Q: An arginine stands beside a patch of nonpolar side chains on the FAD assembly factor SdhE from Pseudomonadota. How does a 94-residue minibinder meet that site?

Target: MHELDRVKREKLRWACRRGMLELDLFLVPFFENKYDSLPLAEQGNFEEMLHHTDPELLSWLMGHETPTVANIQTIVTKIREFRLQN

Starting binder: SEDEEEEIERKRLIKRIKRFLKKVKKKGKIDDITMRIFLKVAIALIDHLLGFEGDHDELEKIKEKFKKILETVDQEALRKAVEKLLDVLDKLEQ

Here is the predicted structure of the unmutated complex.
Amino acid sequence: MHELDRVKREKLRWACRRGMLELDLFLVPFFENKYDSLPLAEQGNFEEMLHHTDPELLSWLMGHETPTVANIQTIVTKIREFRLQN
Amino acid sequence: SEDEEEEIERKRLIKRIKRFLKKVKKKGKIDDITMRIFLKVAIALIDHLLGFEGDHDELEKIKEKFKKILETVDQEALRKAVEKLLDVLDKLEQ
Repeated sequence: MHELDRVKREKLRWACRRGMLELDLFLVPFFENKYDSLPLAEQGNFEEMLHHTDPELLSWLMGHETPTVANIQTIVTKIREFRLQN
Repeated sequence: SEDEEEEIERKRLIKRIKRFLKKVKKKGKIDDITMRIFLKVAIALIDHLLGFEGDHDELEKIKEKFKKILETVDQEALRKAVEKLLDVLDKLEQ
């Protein structure tokens, strides 16, 4: 396995652990169980979503607000569906 | 001390759960999918609180109510159970 890919994955894993329990309950299981199966474009959307603030992410994942960017809205929906099924 | 650290962690978790519940209470009626996601998160948060020492009877009863609401998707039952949990958390915060 390529060492650079392992480092990139570890950095992304860190980005998923926000230190807010409510948010980590969505992001960590999704990353560990679903992220690798996503098409590359959707993996990029997930990475872009993580650049947003914790309050924004939680508001979207809890369904209190809808993201205005379509690609982010799509990945938020997938994370919500994963949490619903698991 | 270890007991003091645990008490700080417990109270911080209680305050976080209360903020989480109040945001959903403020929203009023929510769709069935959002309700089920909320309930799964709420049950997990209760489970974390159950990891602390103490009398857990009321928390366990509320957890069972949340599990039932997950199946029925009953808005009024959700409202009542959230209010009850907030009351229990207020007592536990003391």

A: All structures and binding outcomes here are computed rather than measured. The arginine is the target's R80, which hydrogen bonds to T34 in the binder's second helix. That helix also lays I37, V41, A44 and L45 along the target's L84, F26, L25 and L21, while the first helix reaches the target's E22, M62 and H64. Each step is made on, and compared with, the best design so far, the working design.

Q: Binder T34 bonds to that arginine, and R36 rests against target L84. What does T34Y+R36Y do?

A: Computed binding goes down sharply, and the pair is dropped. No reliable bound arrangement emerges. Bulky rings may crowd this region, but neither can be blamed separately.

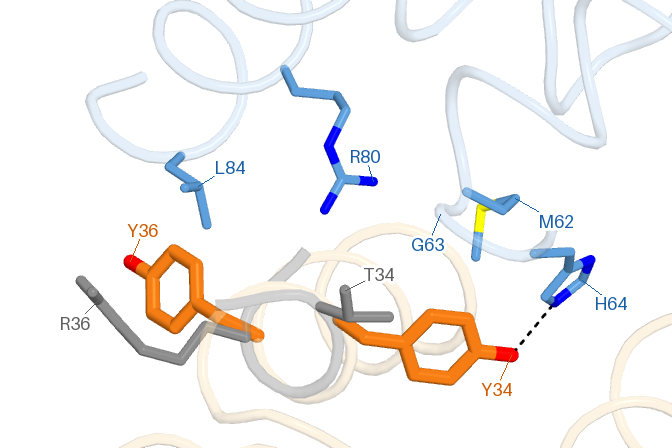
T34Y+R36Y is shown near target R80 and L84, with old side chains in gray, new ones in orange and target residues in blue. Dashes in these pictures mark polar contacts in a single prediction; the description keeps to bonds found in a majority of the models.

Q: In the first helix, R16 touches target M20 and forms a salt bridge with E22, while F20 touches target E22 and M62. What about R16K+F20L?

A: Predicted binding hardly moves, so the working design stays. Lysine keeps the salt bridge but leaves M20, and leucine keeps only M62. Preserving the charge pair and a nonpolar contact may be enough.

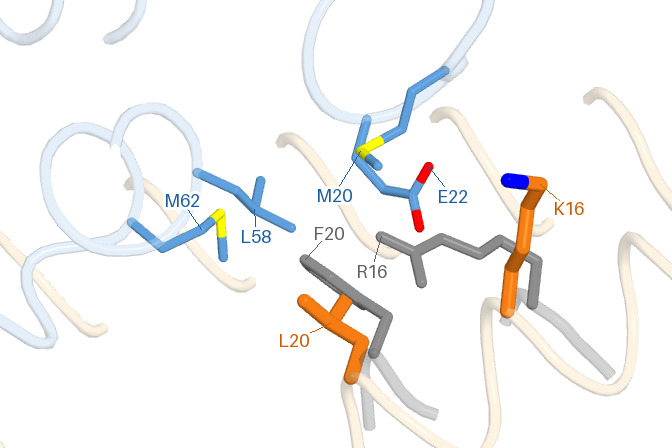
R16K+F20L appears beside target M20, E22 and M62.

Q: Binder K27 touches target H64 and hydrogen bonds to its backbone. Binder K40 does likewise at L84 and also bonds to the N86 backbone. How does K27Q+K40Y fare?

A: The modelled interface deteriorates badly, and both lysines stay. Glutamine bonds to the target's G63 backbone instead, while tyrosine lies against target R83. Losing K40's bonds to the target's tail is a plausible cost, though this step doesn't isolate it.

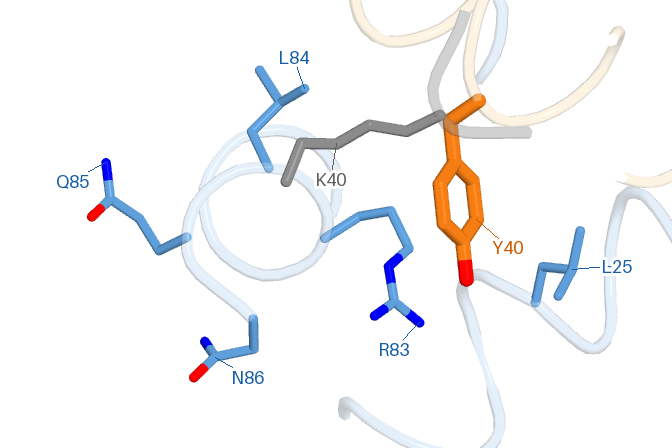
K40Y is drawn with target R83, L84 and N86.

Q: And R16Y alone, replacing the binder arginine that meets target M20 and E22?

A: It is expected to hurt and isn't kept. Tyrosine touches target L21 and hydrogen bonds to E22, but the salt bridge goes, as does the distant bond from binder T34 to R80. Since lysine was tolerated, the acidic E22 probably prefers a positive partner.

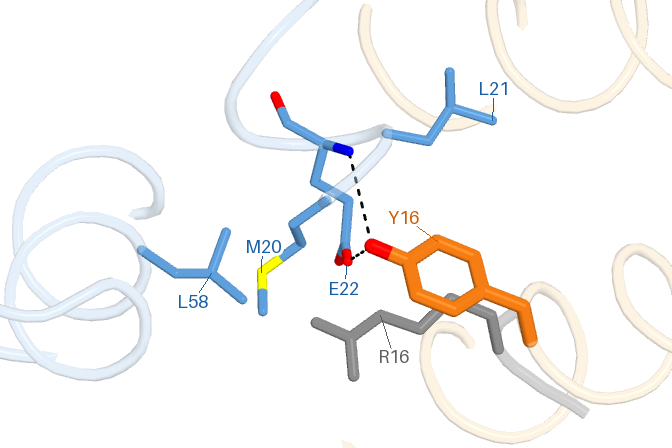
R16Y sits near target M20, L21 and E22.

Q: In the second helix, I33 only grazes target R80 and L84, and V41 touches target F26. What comes of I33E+V41I?

A: This version is predicted to bind more tightly and becomes the working design. E33 forms a salt bridge with R80 and rests on L84, while I41 reaches target E22, L25 and R83 as well as F26. Charge pairing and fuller packing from isoleucine's extra carbon could both contribute.

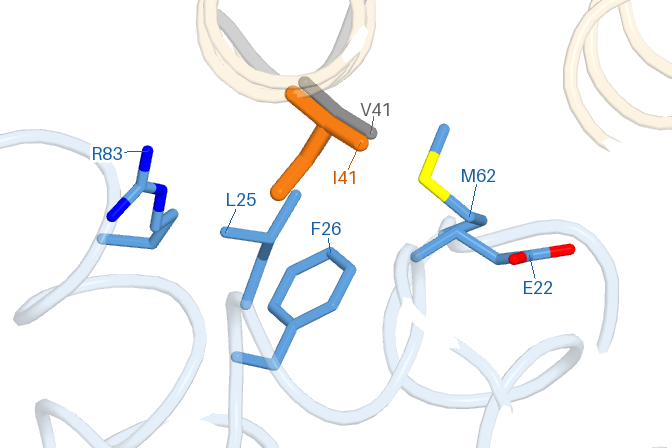
V41I is shown among target E22, L25, F26 and R83.

Q: Binder L13 brushes target L21, K23 touches H64, E33 pairs with R80, and K40 bonds to the target's tail. What happens with L13I+K23F+E33S+K40I?

A: By the model, it is far less likely to bind, so none carries forward. F23 spreads over target L58, M62 and H64, but I13 has no lasting contact, S33 loses the salt bridge, and I40 trades its backbone bonds for contact with R83. The polar losses probably outweigh the added packing.

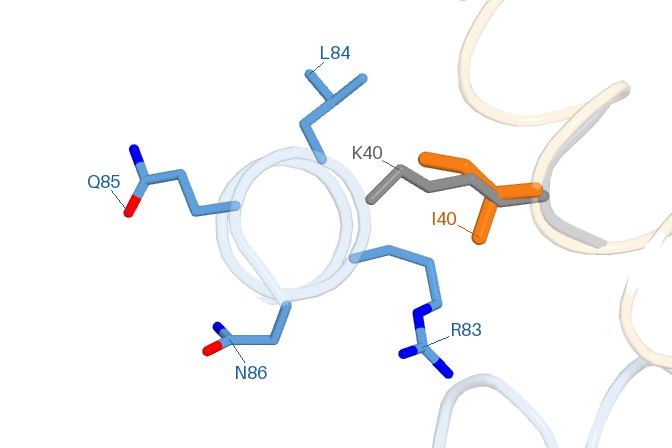
K40I appears beside target R83, L84 and N86.

Q: Binder T34 still bonds to target R80, and I41 sits among E22, L25, F26 and R83. What of T34E+I41E?

A: Computed binding falls steeply, and the pair is discarded. There is no dependable complex to inspect. Burying a negative charge by L25 and F26, close to acidic E22, is a likely penalty, but T34E's share is unknown.

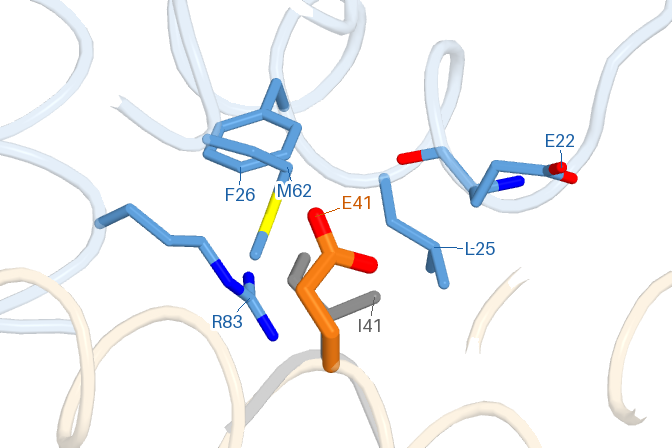
I41E is laid onto the earlier design's pose, near target E22, L25, F26 and R83.

Q: Binder K27 lies against target H64. Does K27I change anything?

A: It is predicted to bind more weakly, so lysine remains. Isoleucine still touches H64, and the contacts don't explain the decline.

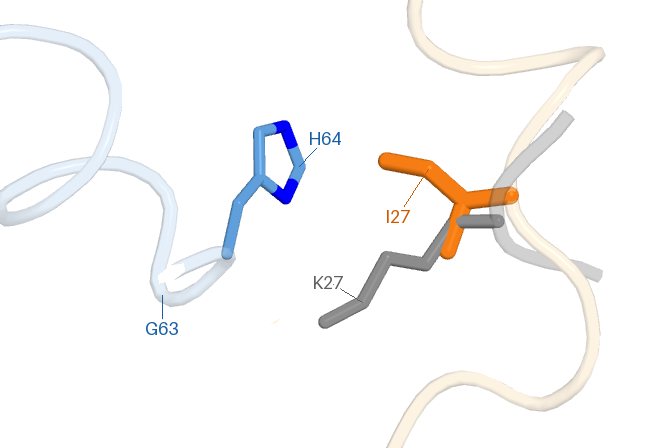
K27I is drawn with target G63 and H64.

Q: Binder I37 nestles against target F26, R80 and L84. How about I37T?

A: The modelled interface deteriorates, and isoleucine stays. Threonine keeps F26, touches M62 and hydrogen bonds to R80, but leaves L84. The binder also loses T34's bond to R80 and K40's to L84. A smaller, polar side chain seems to fill this spot poorly, even with a new hydrogen bond.

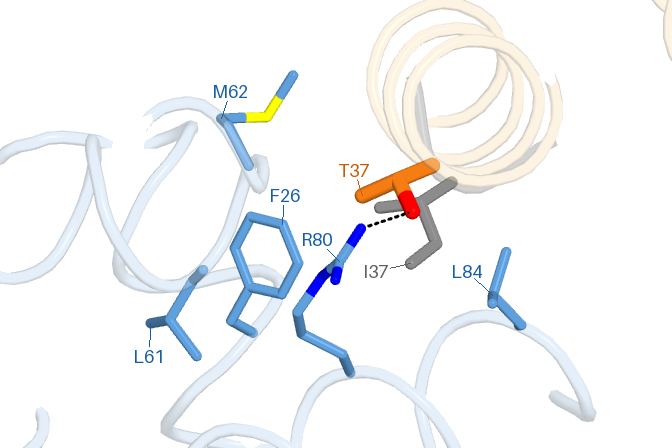
I37T is shown among target F26, M62, R80 and L84.

Q: Binder E33 pairs with target R80 and touches L84. What does E33L do?

A: Computed binding goes down, so glutamate is retained. Leucine preserves the L84 contact but cannot form the salt bridge, and binder T34's bond to R80 disappears too. This suggests that the charge at position 33 matters in its own right.

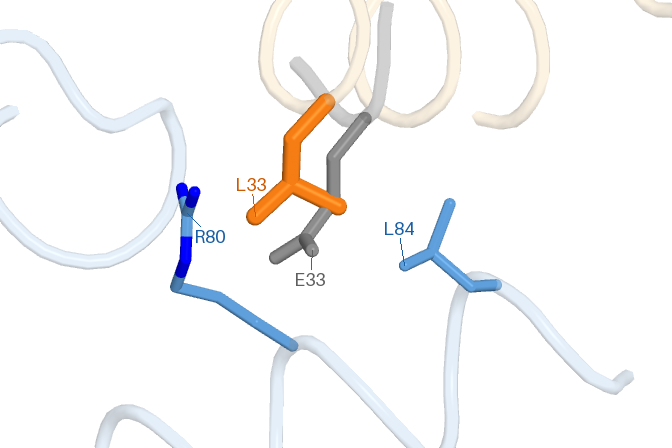
E33L sits beside target R80 and L84.

Q: Back in the first helix, K23 touches target H64. What about K23Y?

A: The design is about as likely to bind as before, by the model, and the replacement isn't adopted. Tyrosine adds target L58 while keeping H64, so extra contact here apparently brings little.

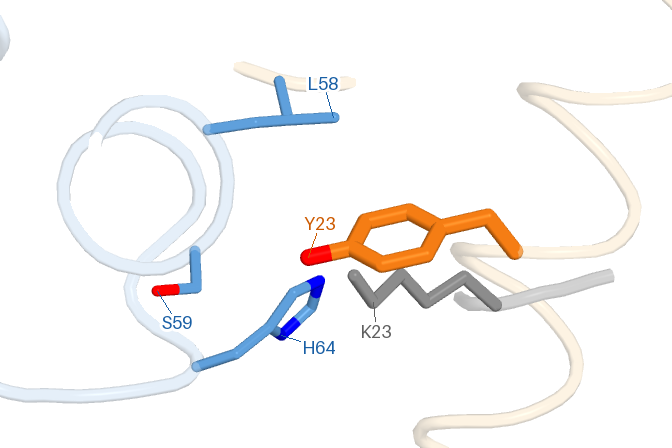
K23Y appears near target L58, S59 and H64.

Q: Binder R36 only skims target L84 in the working design. And R36M?

A: Predicted binding holds level, and arginine stays. Methionine settles against L84, but perhaps this contact is too peripheral to matter much.

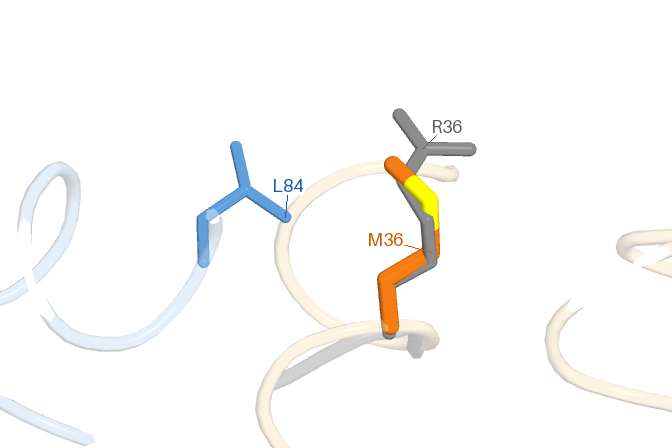
R36M is drawn beside target L84.

Q: What if binder T34, with its hydrogen bond to target R80, undergoes T34D?

A: Computed binding goes up, and D34 joins the working design. The hydrogen bond becomes a salt bridge. With E33 next door, the arginine now faces neighbouring acids, and the added charge attraction is the likely reason.

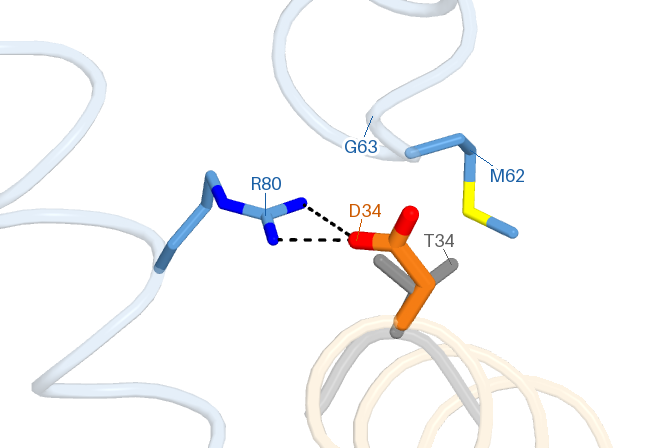
T34D is shown with target M62, G63 and R80.

Q: Binder V24 grazes target M62 and H64, and R36 now rests on L84. Neither K25 in the first helix nor I30 in the loop has a stable contact. How does V24E+K25L+I30K+R36K fare?

A: The modelled interface improves, and all four carry forward. E24 lies against M62 and hydrogen bonds to H64, L25 has no lasting contact, K30 brushes H64, and K36 keeps L84. Meanwhile binder K23 leaves H64, and K27 loses a backbone bond to target G63. E24 offers the most visible explanation, but no replacement is isolated.

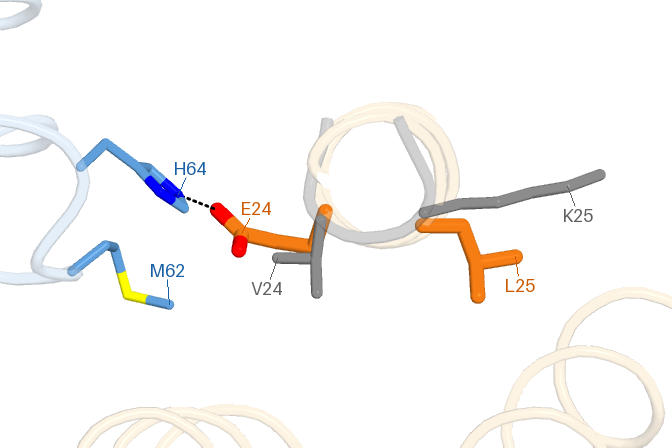
V24E+K25L appears with target M62 and H64.

Q: Binder A44, in the second helix, touches target L25. What does A44L bring?

A: It is expected neither to help nor to hurt, so alanine stays. Leucine touches the same L25, and binder E24 gains packing against H64. The extra bulk seems to fit without finding a new partner.

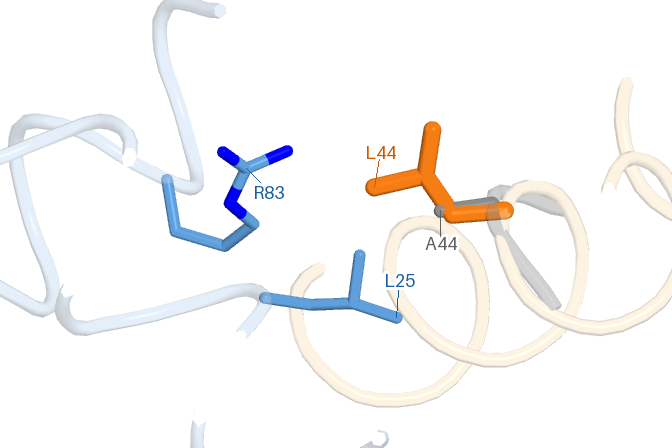
A44L sits near target L25 and R83.

Q: And K36V, where the binder's lysine rests on target L84?

A: Computed binding is essentially unchanged, and lysine is kept. Valine also touches L84, and binder E24 again packs against H64. As with methionine, the position appears tolerant.

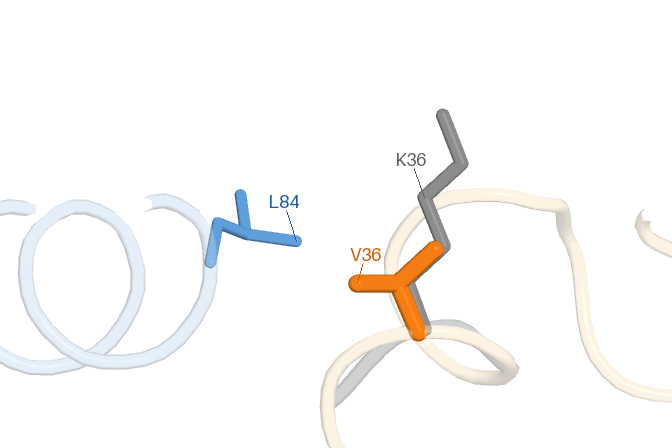
K36V is shown beside target L84.

Q: Which design comes out best overall?

A: The one carrying V24E+K25L+I30K+I33E+T34D+R36K+V41I. It is predicted to bind far more tightly than the start, and its interface is modelled with confidence.

Final binder: SEDEEEEIERKRLIKRIKRFLKKELKKGKKDDEDMKIFLKIAIALIDHLLGFEGDHDELEKIKEKFKKILETVDQEALRKAVEKLLDVLDKLEQ

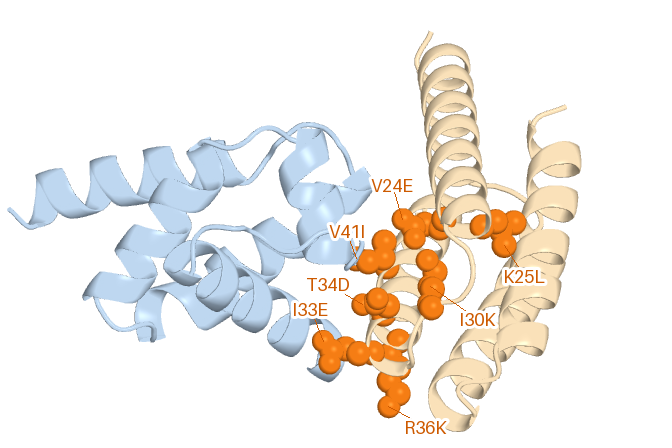
The whole final complex is shown with the target in pale blue, the binder in pale orange and side chains that differ from the start as orange spheres.

Q: So what does this target want from a binder?

A: The predictions favor acids facing target R80, namely glutamate at binder position 33 and aspartate at 34, each supported by a single replacement. Next to them, they favor nonpolar packing, with I37 against target F26 and L84, and I41 against L25 and F26. Binder A44, L45 and H48 continue that surface toward target L21, while F20 and F38 cover M62.

Around this core, they favor the binder's K27 at target H64 and, on evidence from combined replacements, E24 bonding to H64 and K40 bonding to the tail's backbone. A positive residue at binder position 16 fares better than tyrosine, although R16 is not among the final design's contacts. Positions 23, 36 and 44 allow some variety without clear predicted gain.

The predictions argue against threonine at 37, leucine at 33 and isoleucine at 27. Less certainly, because other replacements came with them, they also disfavor an acid at 41, the loss of lysine at 40, and tyrosines at 34 and 36 together.